Student: The target is a TusE/DsrC/DsvC family sulfur relay protein from Pseudomonadota.

Its sequence is MSEARATADTLLIEGTEYRLDQGGYLLDSSCWTKGFAEAMAVKESLQLNPEHWQLIEFARNHYFRYDDTPAMRVLVKWTRKQFGNENGNSRYLYRLFPEGPGKQLSLLAGLPKPVSCI

The starting nanobody, numbered sequentially like the target, is QVQLVESGGGSVQAGGSLRLSCAASGKPYSSMFIGWFRQAPGKEREGVAALSWITGRTYYADSVKGRFTVSLDNAKNTVYLQMNSLKPEDTALYYCAAAPVFDGGEIRPEEFDYWGQGTQVTVSA

Here is the predicted structure of the unmutated complex.
Amino acid sequence: MSEARATADTLLIEGTEYRLDQGGYLLDSSCWTKGFAEAMAVKESLQLNPEHWQLIEFARNHYFRYDDTPAMRVLVKWTRKQFGNENGNSRYLYRLFPEGPGKQLSLLAGLPKPVSCI
Amino acid sequence: QVQLVESGGGSVQAGGSLRLSCAASGKPYSSMFIGWFRQAPGKEREGVAALSWITGRTYYADSVKGRFTVSLDNAKNTVYLQMNSLKPEDTALYYCAAAPVFDGGEIRPEEFDYWGQGTQVTVSA
């Protein structure tokens, strides 16, 4: 089976076409924009705050460095470092991403479906 | 393709101010960061300042901290470099550049993928 992901849907935002896979994840992470993230936030019923944007930036840096989305353990560790020990846990991440931190972060950051969608 | 166009260079006396602009076009997925660089005659290109498109976080070389400010105008897809208290040592060709990854360390030209053509800044004593 091919490892390449096929287009299952297309999202048009202010004249820009974004191709999505079957799960709704952006096929080409290189086409991502803040506008895409904002449109996805509306679809996900999220209001993006500064912490959301910092996590989106982290996830994208991680992906382009390591060719992989950050695992939950990586997210928790980074969150602890950046937002303090009280917030370095999965409970805090679920407050930011109620439908699943790995899932919603990848949706917003224009990254592939994470290996472990929680 | 990302295209970057600098403007706003010119000549000023020491102590003066200039604002440079870097207009970005295209779809820069890999360009979460915009950096400002400069190259004086006979010297290597050096990093001056950087900004995250995503978070608005800014970074500065020690030589310009407190004097230069980088900012973003999202509506115009333009990054600005406000240069105050200019010194003759700031005379250089100034470039903006874009990179996919930047972790807040040294602003190094080899990590930037897309470059403008440059704008000259000349500061007379």

Where is the site?

Tutor: It is a mostly helical surface, including target K34, W53, Q54, E57, R60, N61, F64 and R65, with W32 on a loop. All structures and outcomes here are computed predictions, so real binding may differ.

Student: What does Y29F do in the binder's CDR1?

Tutor: Y29 grazes target W32 and R60. The variant scores level with the incumbent, which stays. F29 has no stable contact, though binder F102 gains a backbone hydrogen bond to target N61. The hydroxyl seems dispensable.

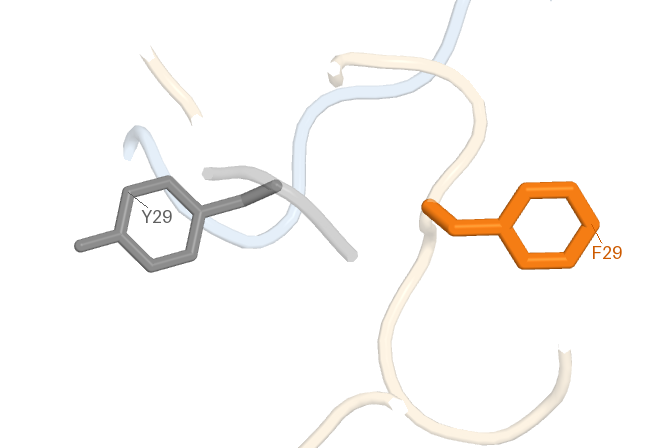
Y29F, with no target residue near enough to draw; close-ups show old side chains in gray, new ones in orange and target residues in blue. Dashes in these pictures mark polar contacts in a single prediction; only those that persist from model to model count as bonds in the text.

Student: And Y29K/F102D?

Tutor: Besides Y29, this replaces F102 in CDR3, which brushes target N61. The variant scores far below the incumbent and has no reliable pose. Trading aromatic rings for charges may be costly, but neither substitution is isolated.

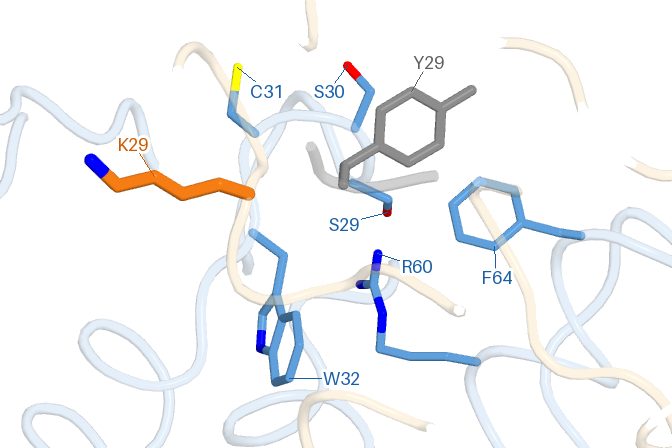
Y29K overlaid on the earlier pose, near target W32, R60 and F64.

Student: What about Y29K/R57Y/D103N?

Tutor: Binder R57, in CDR2, lightly touches target Q54, and binder D103 forms a salt bridge with target R65. The combination is expected to hurt. Its placement is uncertain; losing D103's negative charge could matter, as could the lysine.

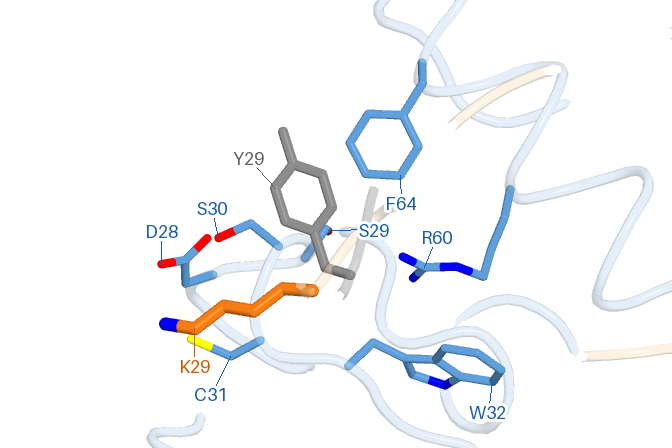
Y29K overlaid on the earlier pose, near target D28, W32 and R60.

Student: How does Y29F/F33Y fare?

Tutor: F33, in CDR1, rests against target E57 and N61. The variant scores about even with the incumbent and is not kept. F29 again lacks a stable contact. Y33 adds hydrogen bonds to both neighbors, perhaps only replacing those they would make with water.

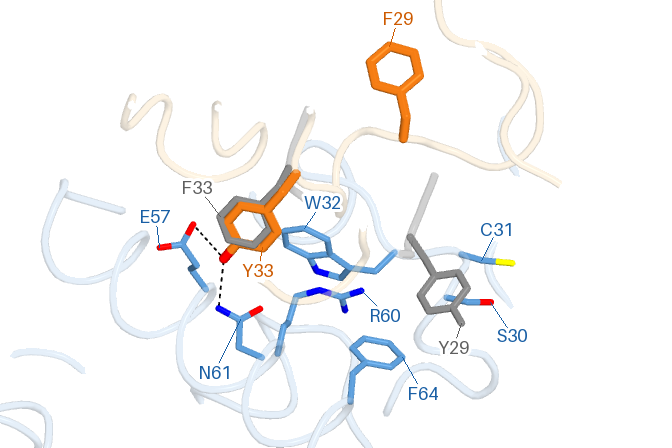
F33Y and Y29F, with target E57, R60 and N61.

Student: What does K27I do?

Tutor: K27, in CDR1, only skims target S30. The variant underperforms in silico, with no dependable pose. That faint contact doesn't explain the loss.

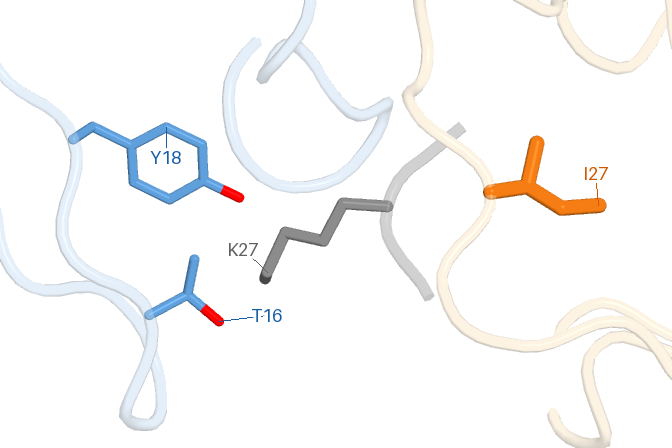
K27I overlaid on the earlier pose, near target T16 and Y18.

Student: And P28G/R57I?

Tutor: Binder P28 has no lasting contact, while R57 grazes target Q54. The pair is expected to help and becomes the incumbent. G28 brushes target S30, and I57 packs against Q54. Binder K27 gains a salt bridge to target D28, and binder V101 settles against target N61. Glycine may let CDR1 adjust, though either substitution could be responsible.

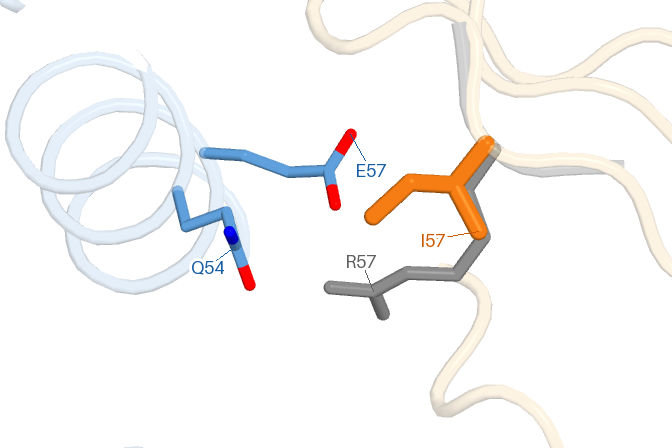
R57I, with target Q54 and E57.

Student: What about W53F/I54L in CDR2?

Tutor: Binder W53 just reaches target K34. Binder I54 lies against target W32 and E57, its backbone hydrogen-bonding to K34. This variant is expected to be a weaker binder. F53 makes no stable contact. L54 also packs against target K34 and W53 but lacks the backbone bond, and binder K27 loses its contacts with target D28 and C31. Even these conservative changes may shift the fit.

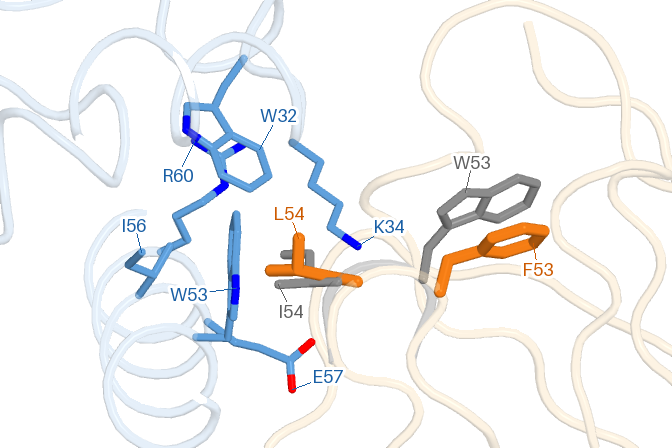
I54L and W53F, with target W32, K34, W53 and E57.

Student: How does Y29F/F33Y/P100W do?

Tutor: In the incumbent, Y29 has no consistent contact, F33 meets target E57 and N61, and P100 in CDR3 grazes N61. The variant outperforms it in silico, and all three substitutions carry forward. W100 packs against target S30 and F64, Y33 keeps only E57, and F29 still holds no contact. Binder S31 gains a hydrogen bond to target R60, while V101 loses N61. Tryptophan covering F64 is a plausible cause, although Y29F/F33Y was neutral only on a different background.

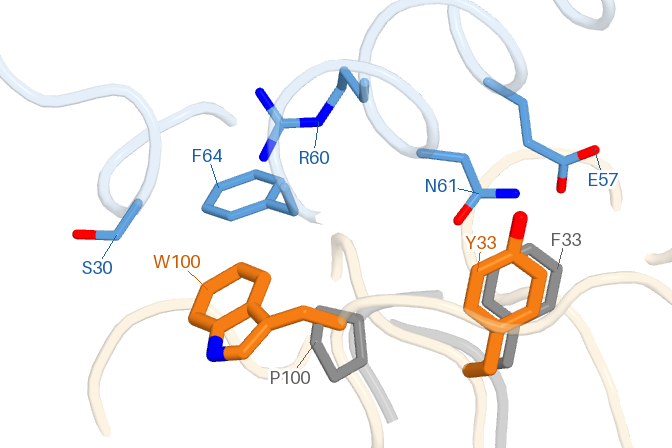
F33Y and P100W, with target S30, E57, N61 and F64.

Student: And K27R/I54E/T55G?

Tutor: Binder K27 pairs with target D28, hydrogen-bonds to S30 and touches C31. I54 sits against target W32 and E57. Binder T55 packs against target W53, Q54 and E57 and hydrogen-bonds to E57. The variant is expected to be a much weaker binder, and its pose is unresolved. Glutamate may repel E57 and glycine removes T55's side chain, but the effects cannot be separated.

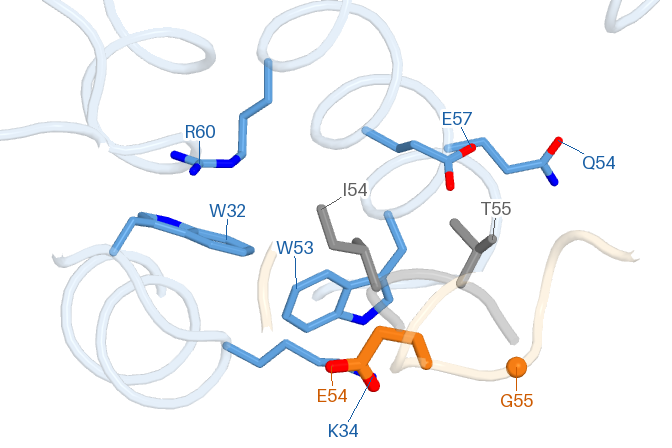
I54E and T55G overlaid on the earlier pose, near target W32, W53 and E57.

Student: What about S31D/I54Y?

Tutor: Binder S31 hydrogen-bonds to target R60 and, like I54, leans on target W32. The pair scores far below the incumbent, with no trustworthy pose. Tyrosine may be too bulky here, or aspartate may sit poorly against W32.

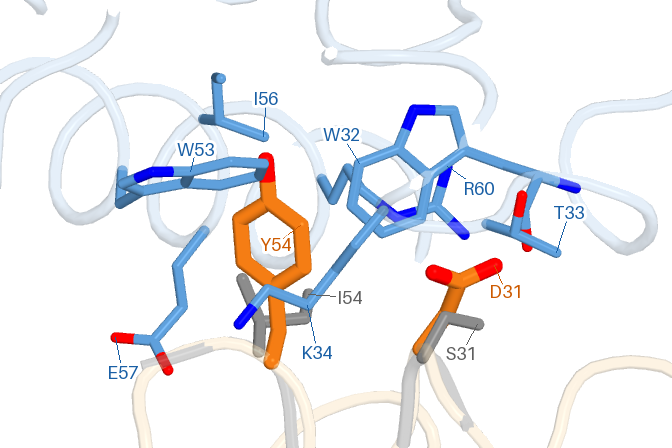
I54Y and S31D overlaid on the earlier pose, near target W32, E57 and R60.

Student: What does Y33W/S52G do?

Tutor: Binder Y33 packs against target E57, and S52 in CDR2 hydrogen-bonds to it. The variant scores above the incumbent and replaces it. W33 keeps E57 and hydrogen-bonds to target N61. G52 hardly reaches E57, but T55 adds a backbone bond to it. Glycine may make room for the larger ring, so the two could work together.

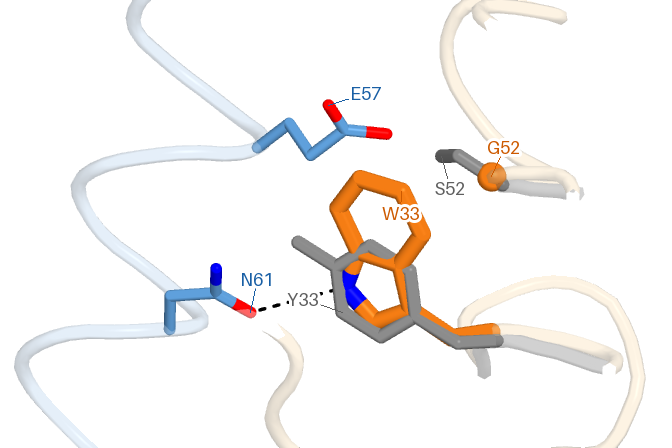
Y33W and S52G, with target E57 and N61.

Student: And V101W?

Tutor: In the incumbent, this CDR3 valine contacts target N61, F64 and R65. The substitution is expected to help and is kept. W101 meets the same residues, while binder W33 gains packing with N61 and binder I57 leaves target Q54. The broad ring probably covers the patch more fully, and tryptophan generally suits aromatic and arginine neighbors.

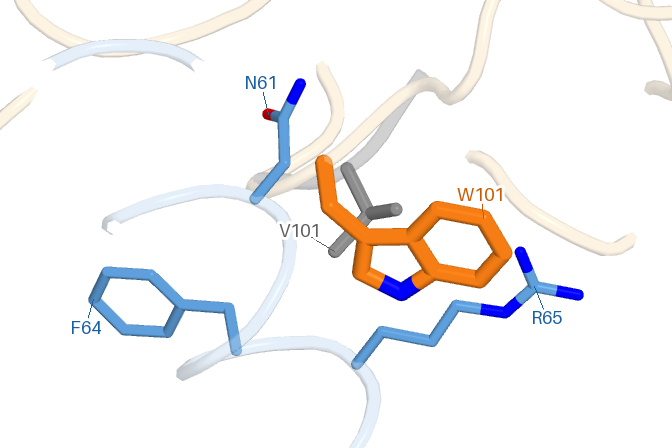
V101W, with target N61, F64 and R65.

Student: How about T55P?

Tutor: T55 nestles against target W53, Q54 and E57, with side-chain and backbone hydrogen bonds to E57. The variant underperforms badly in silico. P55 touches only target K34 and W53; binder I54 gains target W53 but loses its backbone bond to K34. Proline has neither a hydroxyl nor a backbone NH, which likely removes the grip on E57.

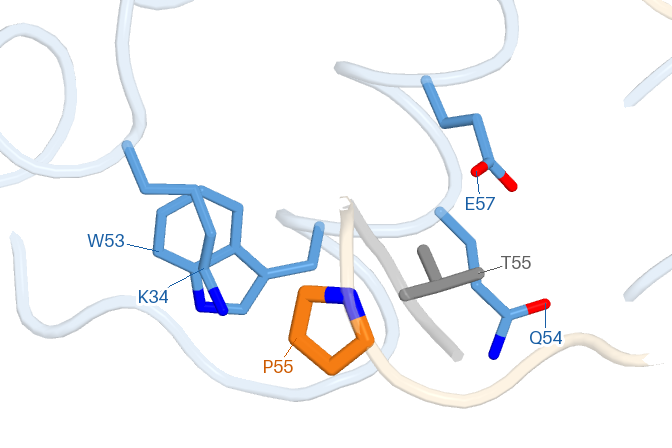
T55P, with target K34, W53, Q54 and E57.

Student: And T55Q?

Tutor: This replaces the same threonine and its bonds to target E57. It is expected to hurt greatly, and no clear pose emerges. Glutamine can hydrogen-bond too, so threonine's short, branched shape probably matters as well.

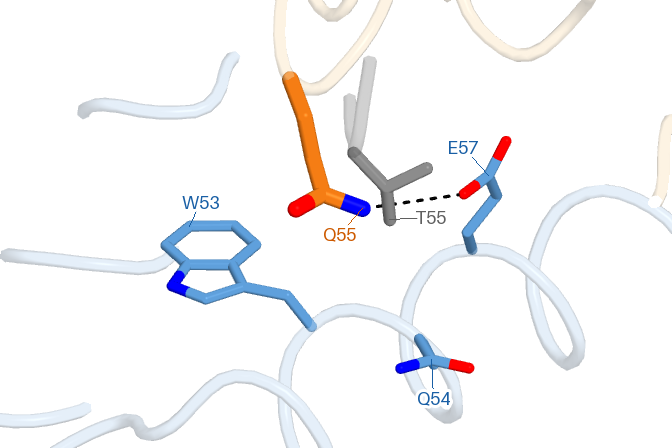
T55Q, with target W53, Q54 and E57.

Student: What about I54S?

Tutor: I54 still packs against target W32 and E57, with its backbone bonded to K34. The variant scores far below the incumbent and lacks a credible pose. Serine gives up the hydrophobic packing; since every variant changing this position loses ground, isoleucine's particular shape may also count.

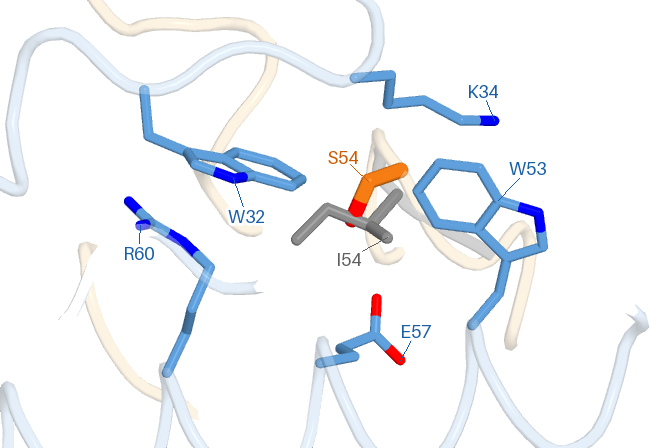
I54S overlaid on the earlier pose, near target W32, K34 and E57.

Student: Which design is best overall?

Tutor: The one combining P28G/Y29F/F33W/S52G/R57I/P100W/V101W. It is expected to be a much stronger binder than the start, and its interface is confidently predicted.

Its sequence is QVQLVESGGGSVQAGGSLRLSCAASGKGFSSMWIGWFRQAPGKEREGVAALGWITGITYYADSVKGRFTVSLDNAKNTVYLQMNSLKPEDTALYYCAAAWWFDGGEIRPEEFDYWGQGTQVTVSA

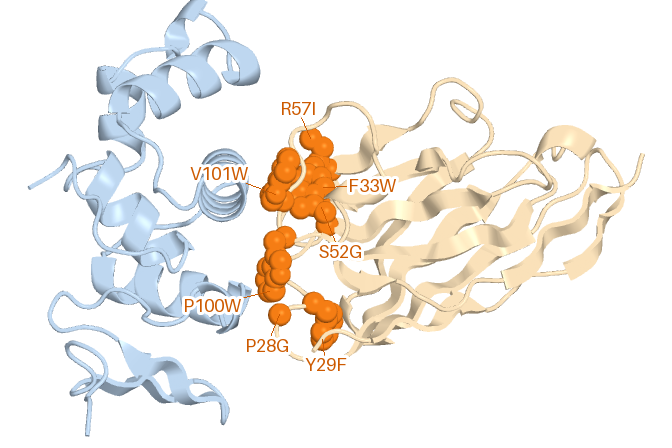
The final complex, with the target pale blue, the binder pale orange and side chains that differ from the start as orange spheres.

Student: What does this target want from a binder?

Tutor: The predictions favor large aromatic side chains over target N61, F64 and R65, supplied by binder W100 and W101, with W33 spanning target E57 and N61 alongside a small residue at binder position 52. In CDR2, they favor isoleucine at 54 against target W32, and threonine at 55 for compact hydrogen bonding to E57. The best design also uses binder K27 and D103 for salt bridges to target D28 and R65, binder S31 for a hydrogen bond to R60, and F102's backbone for one to N61.

The predictions disfavor serine at binder position 54, proline or glutamine at 55, and isoleucine at 27. Charges at 29, 31, 54 or 102 also look risky, though they appear only in combinations.